Binder substitutions against a Flavobacteriales helix-turn-helix protein

This site on a helix-turn-helix domain-containing protein from Flavobacteriales mixes hydrophobic side chains with acidic residues and exposed backbone. A binder must cover the surface while compensating polar groups for the water they lose. All structures and binding outcomes here are computed, and none comes from experiment.

Target sequence: MLRIKEILKEHGKTQIDLANELSVTPIGLNKMINGNPTLETLQKIATVLNVEVVDLFTHKNNDEIETIYALREGSYVPVGELKKSK

Starting minibinder, 91 residues: SPNGSLGHYRVGAIKLRRDSPDALTANIYMFVDRDEAADSLRAIEKHRRELTDFARAVRRGVERRYGKRVTVIFYFRTAKGEPLPTQIIVN

Predicted structure:
């Protein structure tokens, strides 16, 4: 799960500010941060925000969290996370 | 150009697994921007050095954040989601 919106708030920046720094449209950025960005895009965002790529993701003590894939039309797509008791 | 070697790989998911009190595995699931498995495997082999260097950078970041020994594993799928029989593992 990406936490880019939280990091922007912590830095006093908007998504529009980030879009300008990356030279992309605000709509293009919104698709990136709500979708599946490339490794290259994640690296650029981390550099602009002065964080590590791993910091762009929400992590829990993850014995408790797995990403769930569903097979749809012959393709695997991410559909959620599995939580369990600690 | 916006499409260096790392521009061909989208992150689908990241799963951290605790292997022991002192060790973590970060499983990173990616989609290659090719529809066909053969094309995808060729791309991965072409980019293997850069992907491995990136995996090592991820490993260092996770080690620093959690204070544990970390293995990073990249898993790959085609753009259509077909799993590929290759991985990148750094430990």
């Amino acid at each position: 799960m990406l936490r880019i919106k939280e990091i922007l708030k912590e830095h006093g920046k908007t998504q529009i500010d980030l879009a300008n720094e990356l030279s992309v449209t605000p709509i293009g950025l919104n698709k990136m941060i709500n979708g599946n960005p490339t490794l290259e895009t994640l690296q650029k965002i981390a550099t602009v925000l002065n964080v590590e790529v791993v910091d762009l993701f929400t992590h829990k003590n993850n014995d408790e969290i797995e990403t769930i894939y569903a097979l749809r039309e012959g393709s695997y797509v991410p559909v959620g996370e599995l939580k369990k008791s600690k | 150009s916006p499409n260096g070697s790392l521009g061909h790989y989208r992150v689908g998911a990241i799963k951290l697994r605790r292997d022991s009190p002192d060790a973590l595995t970060a499983n990173i699931y990616m989609f290659v921007d090719r529809d066909e498995a053969a094309d995808s495997l060729r791309a991965i082999e072409k980019h293997r050095r850069e992907l491995t260097d990136f995996a090592r950078a991820v490993r260092r970041g996770v080690e620093r954040r959690y204070g544990k020994r970390v293995t990073v594993i990249f898993y790959f799928r085609t753009a259509k989601g077909e799993p590929l029989p290759t991985q990148i593992i750094v430990n």

Every substitution is in the binder, and target residues are labelled as such. Each variant is made from and compared with the parent sequence, the best design so far.

1. Q: Binder A13, in strand 1, has no steady target contact, and G61, in helix 1, grazes target V54. Would A13S/G61E hurt binding? A: Yes, it's predicted to hurt. The variant cannot be placed confidently on the target, so repulsion between the new glutamate and nearby acids is only a possibility.

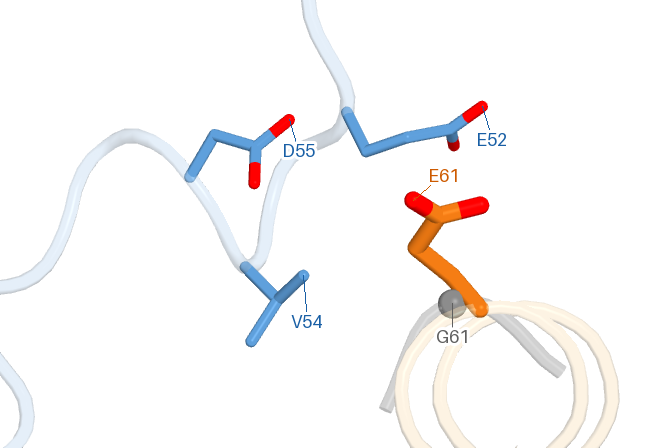
G61E on the earlier pose near target E52, V54 and D55, with the old side chain gray, the new one orange and target residues blue. Only one of the repeated predictions is pictured each time, with dashes for its possible hydrogen bonds; the text goes by what most predictions agree on, which may be fewer bonds.

2. Q: Neither Y29 in strand 2 nor V58 in helix 1 steadily touches the target. Where does Y29L/V58F land relative to the parent sequence? A: Far above it in predicted binding, and both substitutions carry forward. The pose shifts and F58 rests against target V53, V54 and F57, while L29 makes no contact. The ring plausibly fills hydrophobic space beyond valine's reach, though neither substitution is tested alone.

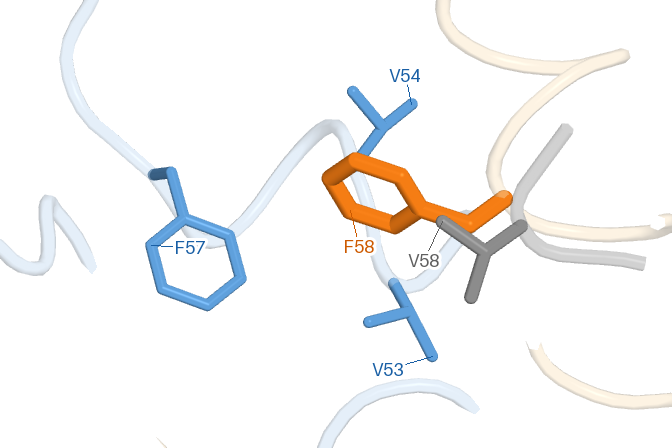
V58F beside target V53, V54 and F57.

3. Q: N27, in strand 2, is off the interface, while G61 brushes target E52 and V54. What's the likely effect of N27L/G61Y? A: Likely a loss in binding. Y61 contacts both residues and hydrogen-bonds to target D55, but the binder shifts: G4 and G7 lose hydrogen bonds to target E40, and Y9 loses its packing against target L39. Accommodating the ring may cost more than it returns.

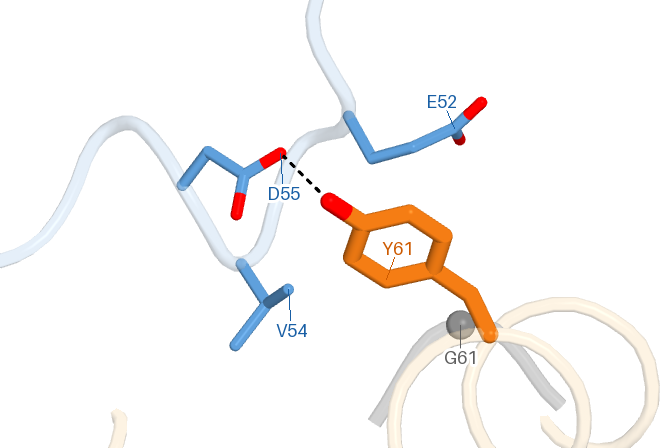
G61Y near target E52, V54 and D55.

4. Q: In strand 1, R10 hydrogen-bonds to the backbone of target N36 and lies against target P37 and T38, while R17 meets the like-charged target K84. What's the binding outcome of R10G/R17K? A: A predicted reduction. G10 only skims those partners, K17 makes no steady contact, and binder V11 loses its hydrogen bond to target N36. Glycine probably sacrifices both packing and strand rigidity.

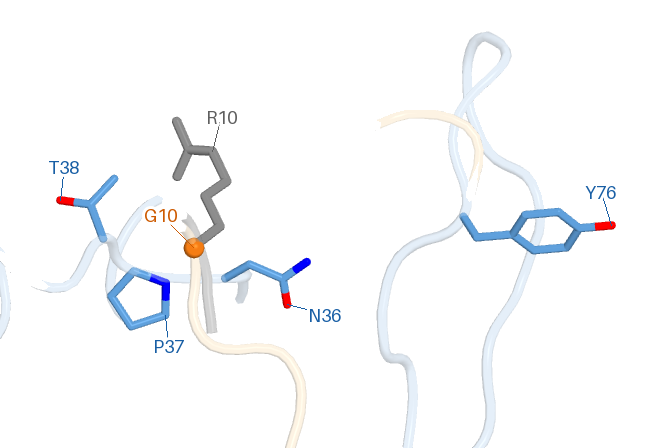
R10G beside target N36, P37 and T38.

5. Q: The backbone of loop residue G4 hydrogen-bonds to target E40, and R65 in helix 1 forms a salt bridge with target D55. Is G4Y/R65D predicted to bind more strongly? A: No, it appears to bind more weakly. The pose shifts, Y4 merely grazes target E40, and D65 sits near target D55. Both the lost hydrogen bond and the paired negative charges may contribute.

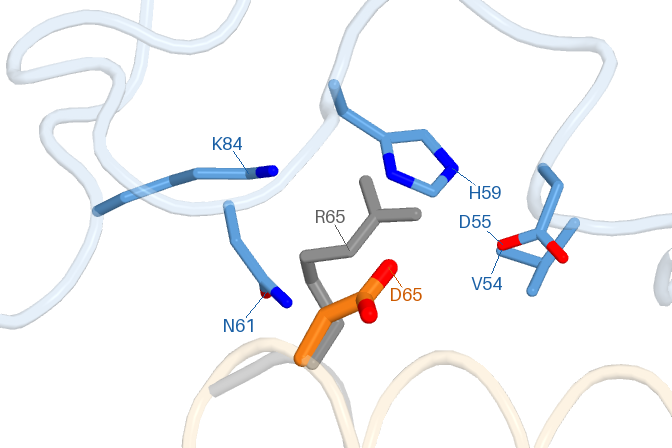
R65D near target V54, D55 and H59.

6. Q: I14 in strand 1 touches target F57, and M30 in strand 2 touches target L39. Would I14V/M30L hurt binding? A: No, it's actually predicted to help, and this becomes the parent sequence. Both residues keep their partners, and binder G7 loses its hydrogen bond to target E40, so the contacts don't explain the gain.

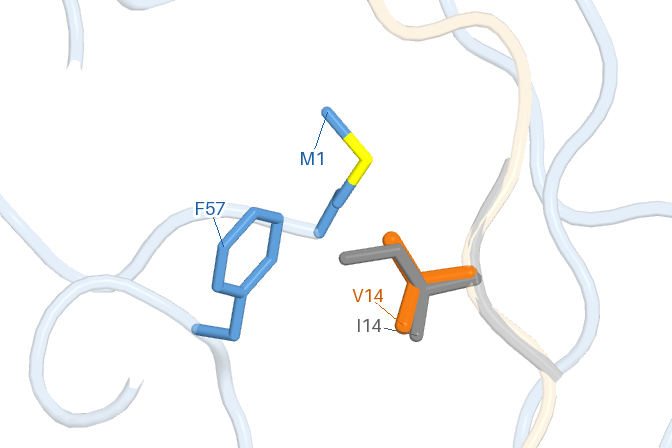
I14V beside target M1 and F57.

7. Q: A13 has no steady partner, while R65 pairs with target D55 and both touches and hydrogen-bonds to target H59. Where does A13I/R65Y land relative to the parent sequence? A: Below it, by prediction. I13 gains no contact, and Y65 retains only the packing against target H59. Losing the salt bridge and hydrogen bond is a likely cause.

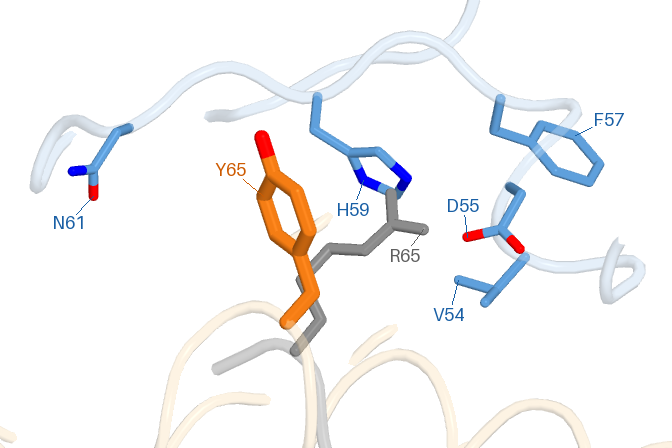
R65Y near target D55, F57 and H59.

8. Q: In strand 1, R17 now lacks a steady partner, and R18 brushes target E66 and K84. What's the likely effect of R17V/R18S? A: Likely no real change, so the parent sequence stays. Neither new residue engages the target, and both arginines seem dispensable.

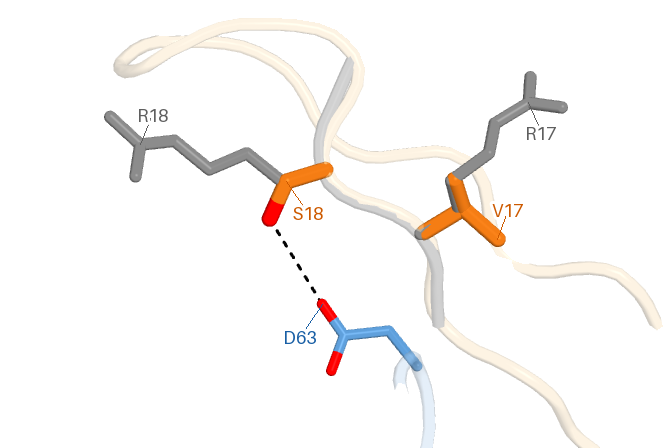
R17V/R18S with target D63.

9. Q: L16, also in strand 1, has no lasting contact, and R18 has only its glancing ones. What's the binding outcome of L16M/R18G? A: No meaningful shift is predicted, and neither is kept. The G18 backbone hydrogen-bonds to target Y69, but a peripheral bond may simply replace one to water.

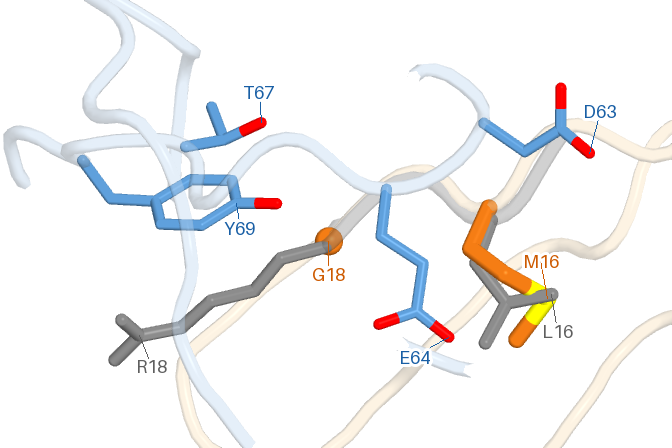
L16M/R18G near target D63, E64, T67 and Y69.

10. Q: Loop residue L6 nestles against target L39 and E40, sharing a backbone hydrogen bond with the latter, while K15 in strand 1 has no steady partner. Is L6N/K15V predicted to bind more strongly? A: No, it appears to bind far more weakly. N6 keeps both partners and adds a backbone bond, and V15 grazes target Y69, but the pose shifts and binder G4 releases target E40. Polar asparagine is probably a poor cover for target L39.

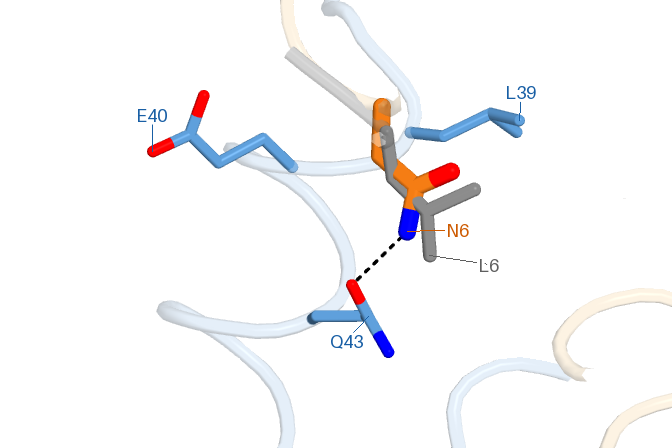
L6N beside target L39, E40 and Q43.

11. Q: G12 in strand 1 skims target N36, and F31 in strand 2 is off the interface. Would G12K/F31S hurt binding? A: No, likely no real effect, and the parent sequence stands. K12 leans on target N36 and binder Y66 on target H59, apparently adding little.

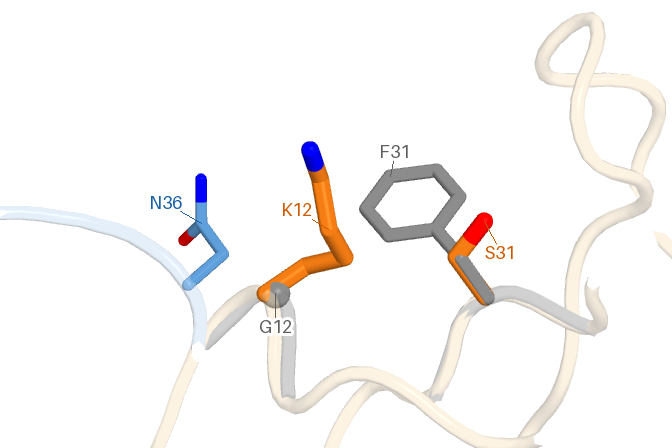
G12K/F31S with target N36.

12. Q: G12 lightly touches target N36, and A43 in helix 1 has no target partner. Where does G12A/A43L land relative to the parent sequence? A: On par in predicted binding, so it is not retained. A12 still only grazes target N36 and L43 makes no contact, suggesting that both positions tolerate extra bulk.

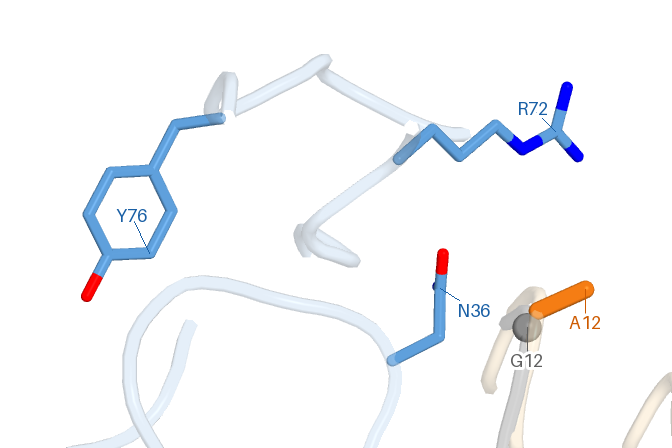
G12A near target N36, R72 and Y76.

13. Q: L6 contacts target L39 and E40, while Y9 in strand 1 holds target L39 through packing and a backbone hydrogen bond. What's the likely effect of L6T/Y9I? A: Likely a large loss in binding. T6 scarcely reaches target E40, and I9 keeps only the backbone bond. These shorter, beta-branched side chains seem unable to enclose target L39.

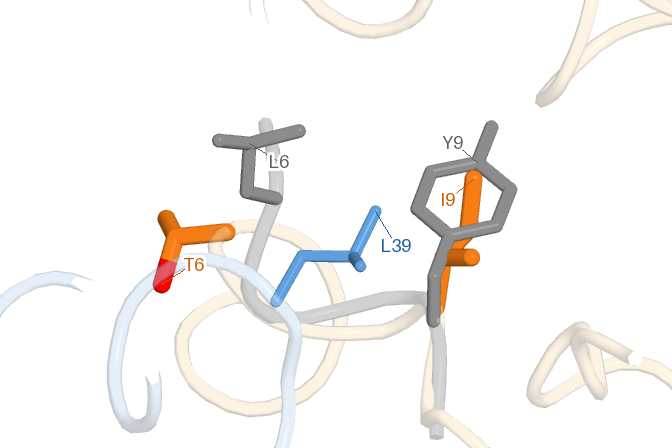
L6T/Y9I beside target L39.

14. Q: F31 makes no steady contact, and Y66 in helix 1 brushes target H59. What's the binding outcome of F31I/Y66I? A: No meaningful shift is expected, and the parent sequence remains. Neither isoleucine engages the target. Binder R65 trades its contacts with target H59 for a salt bridge to target E52, which may compensate.

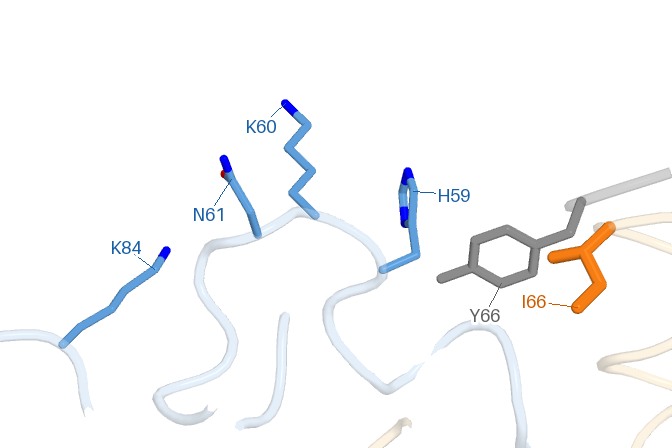
Y66I near target H59, K60 and N61.

15. Q: Y9 lies against target L39 and bonds to its backbone, while G61 skims target E52 and V54. Is Y9Q/G61I predicted to bind more strongly? A: No, it appears to bind far more weakly. No reliable model of the complex emerges, so the new contacts are unknown. Losing the ring and crowding position 61 are both plausible causes.

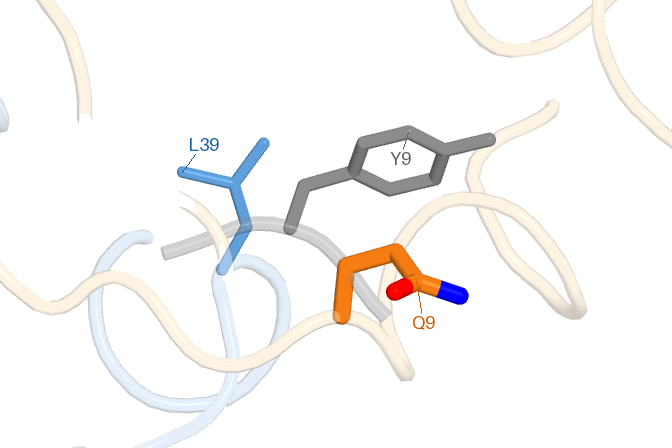
Y9Q beside target L39.

16. Q: G12 grazes target N36, and loop residue T86 is off the interface. Would G12A/T86V hurt binding? A: No, likely no real effect, and neither is carried forward. A12 brushes target M1 and N36, probably burying too little surface to matter, and V86 finds no partner.

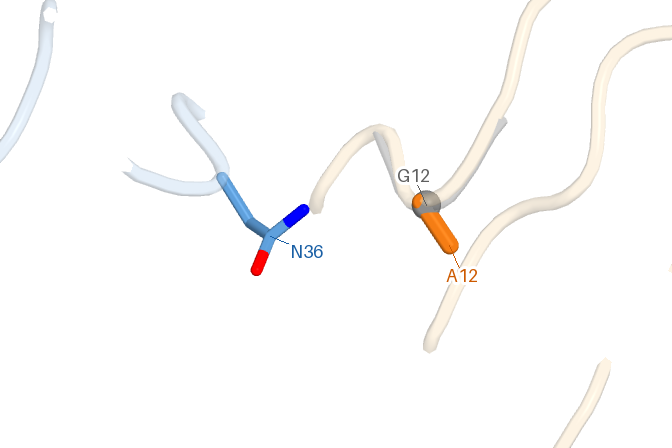
G12A beside target N36.

17. Q: Y9 meets target L39 through side chain and backbone, while K15 has no steady contact. Where does Y9V/K15F land relative to the parent sequence? A: Far below it in predicted binding. V9 preserves both interactions and F15 adds none, but binder G4 loses its bond to target E40. Valine probably buries less surface than tyrosine, although a cost from replacing K15 cannot be excluded.

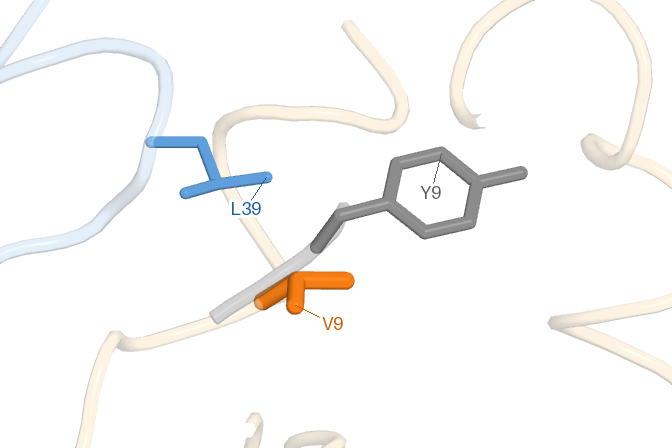
Y9V beside target L39.

The best design is variant 6, which carries I14V/Y29L/M30L/V58F relative to the start. It is predicted to bind far better than the starting design, with a confidently modelled interface.

Final sequence: SPNGSLGHYRVGAVKLRRDSPDALTANILLFVDRDEAADSLRAIEKHRRELTDFARAFRRGVERRYGKRVTVIFYFRTAKGEPLPTQIIVN

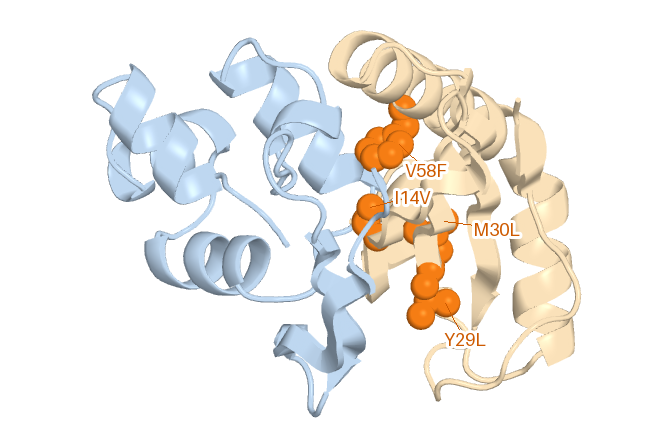
The final complex, with the target pale blue, the binder pale orange and side chains that differ from the start as orange spheres.

The predictions favor a binder that covers two hydrophobic patches. Around target L39, they favor leucine at binder position 6 and an aromatic ring at 9, supported by binder V11, L30 and F54. Over target V53, V54 and F57, they favor a large hydrophobic residue such as F58, flanked by the smaller V14 and V62. Because substitutions come in pairs, these individual preferences are inferences.

Polar contacts frame the patches. The backbone of binder G4, L6, Y9 and V11 hydrogen-bonds along target N36 to E40, helped by the long side chain of R10. Positively charged binder R64 and R65 complement target E52 and D55.

The predictions disfavor smaller or more polar replacements at binder positions 6 and 9, glycine at 10, bulk in place of G4 or G61, and loss of positive charge at 65. Positions 12, 17, 18 and 31 appear tolerant, and added contacts at the rim seem to matter less than keeping the central hydrophobic surface covered.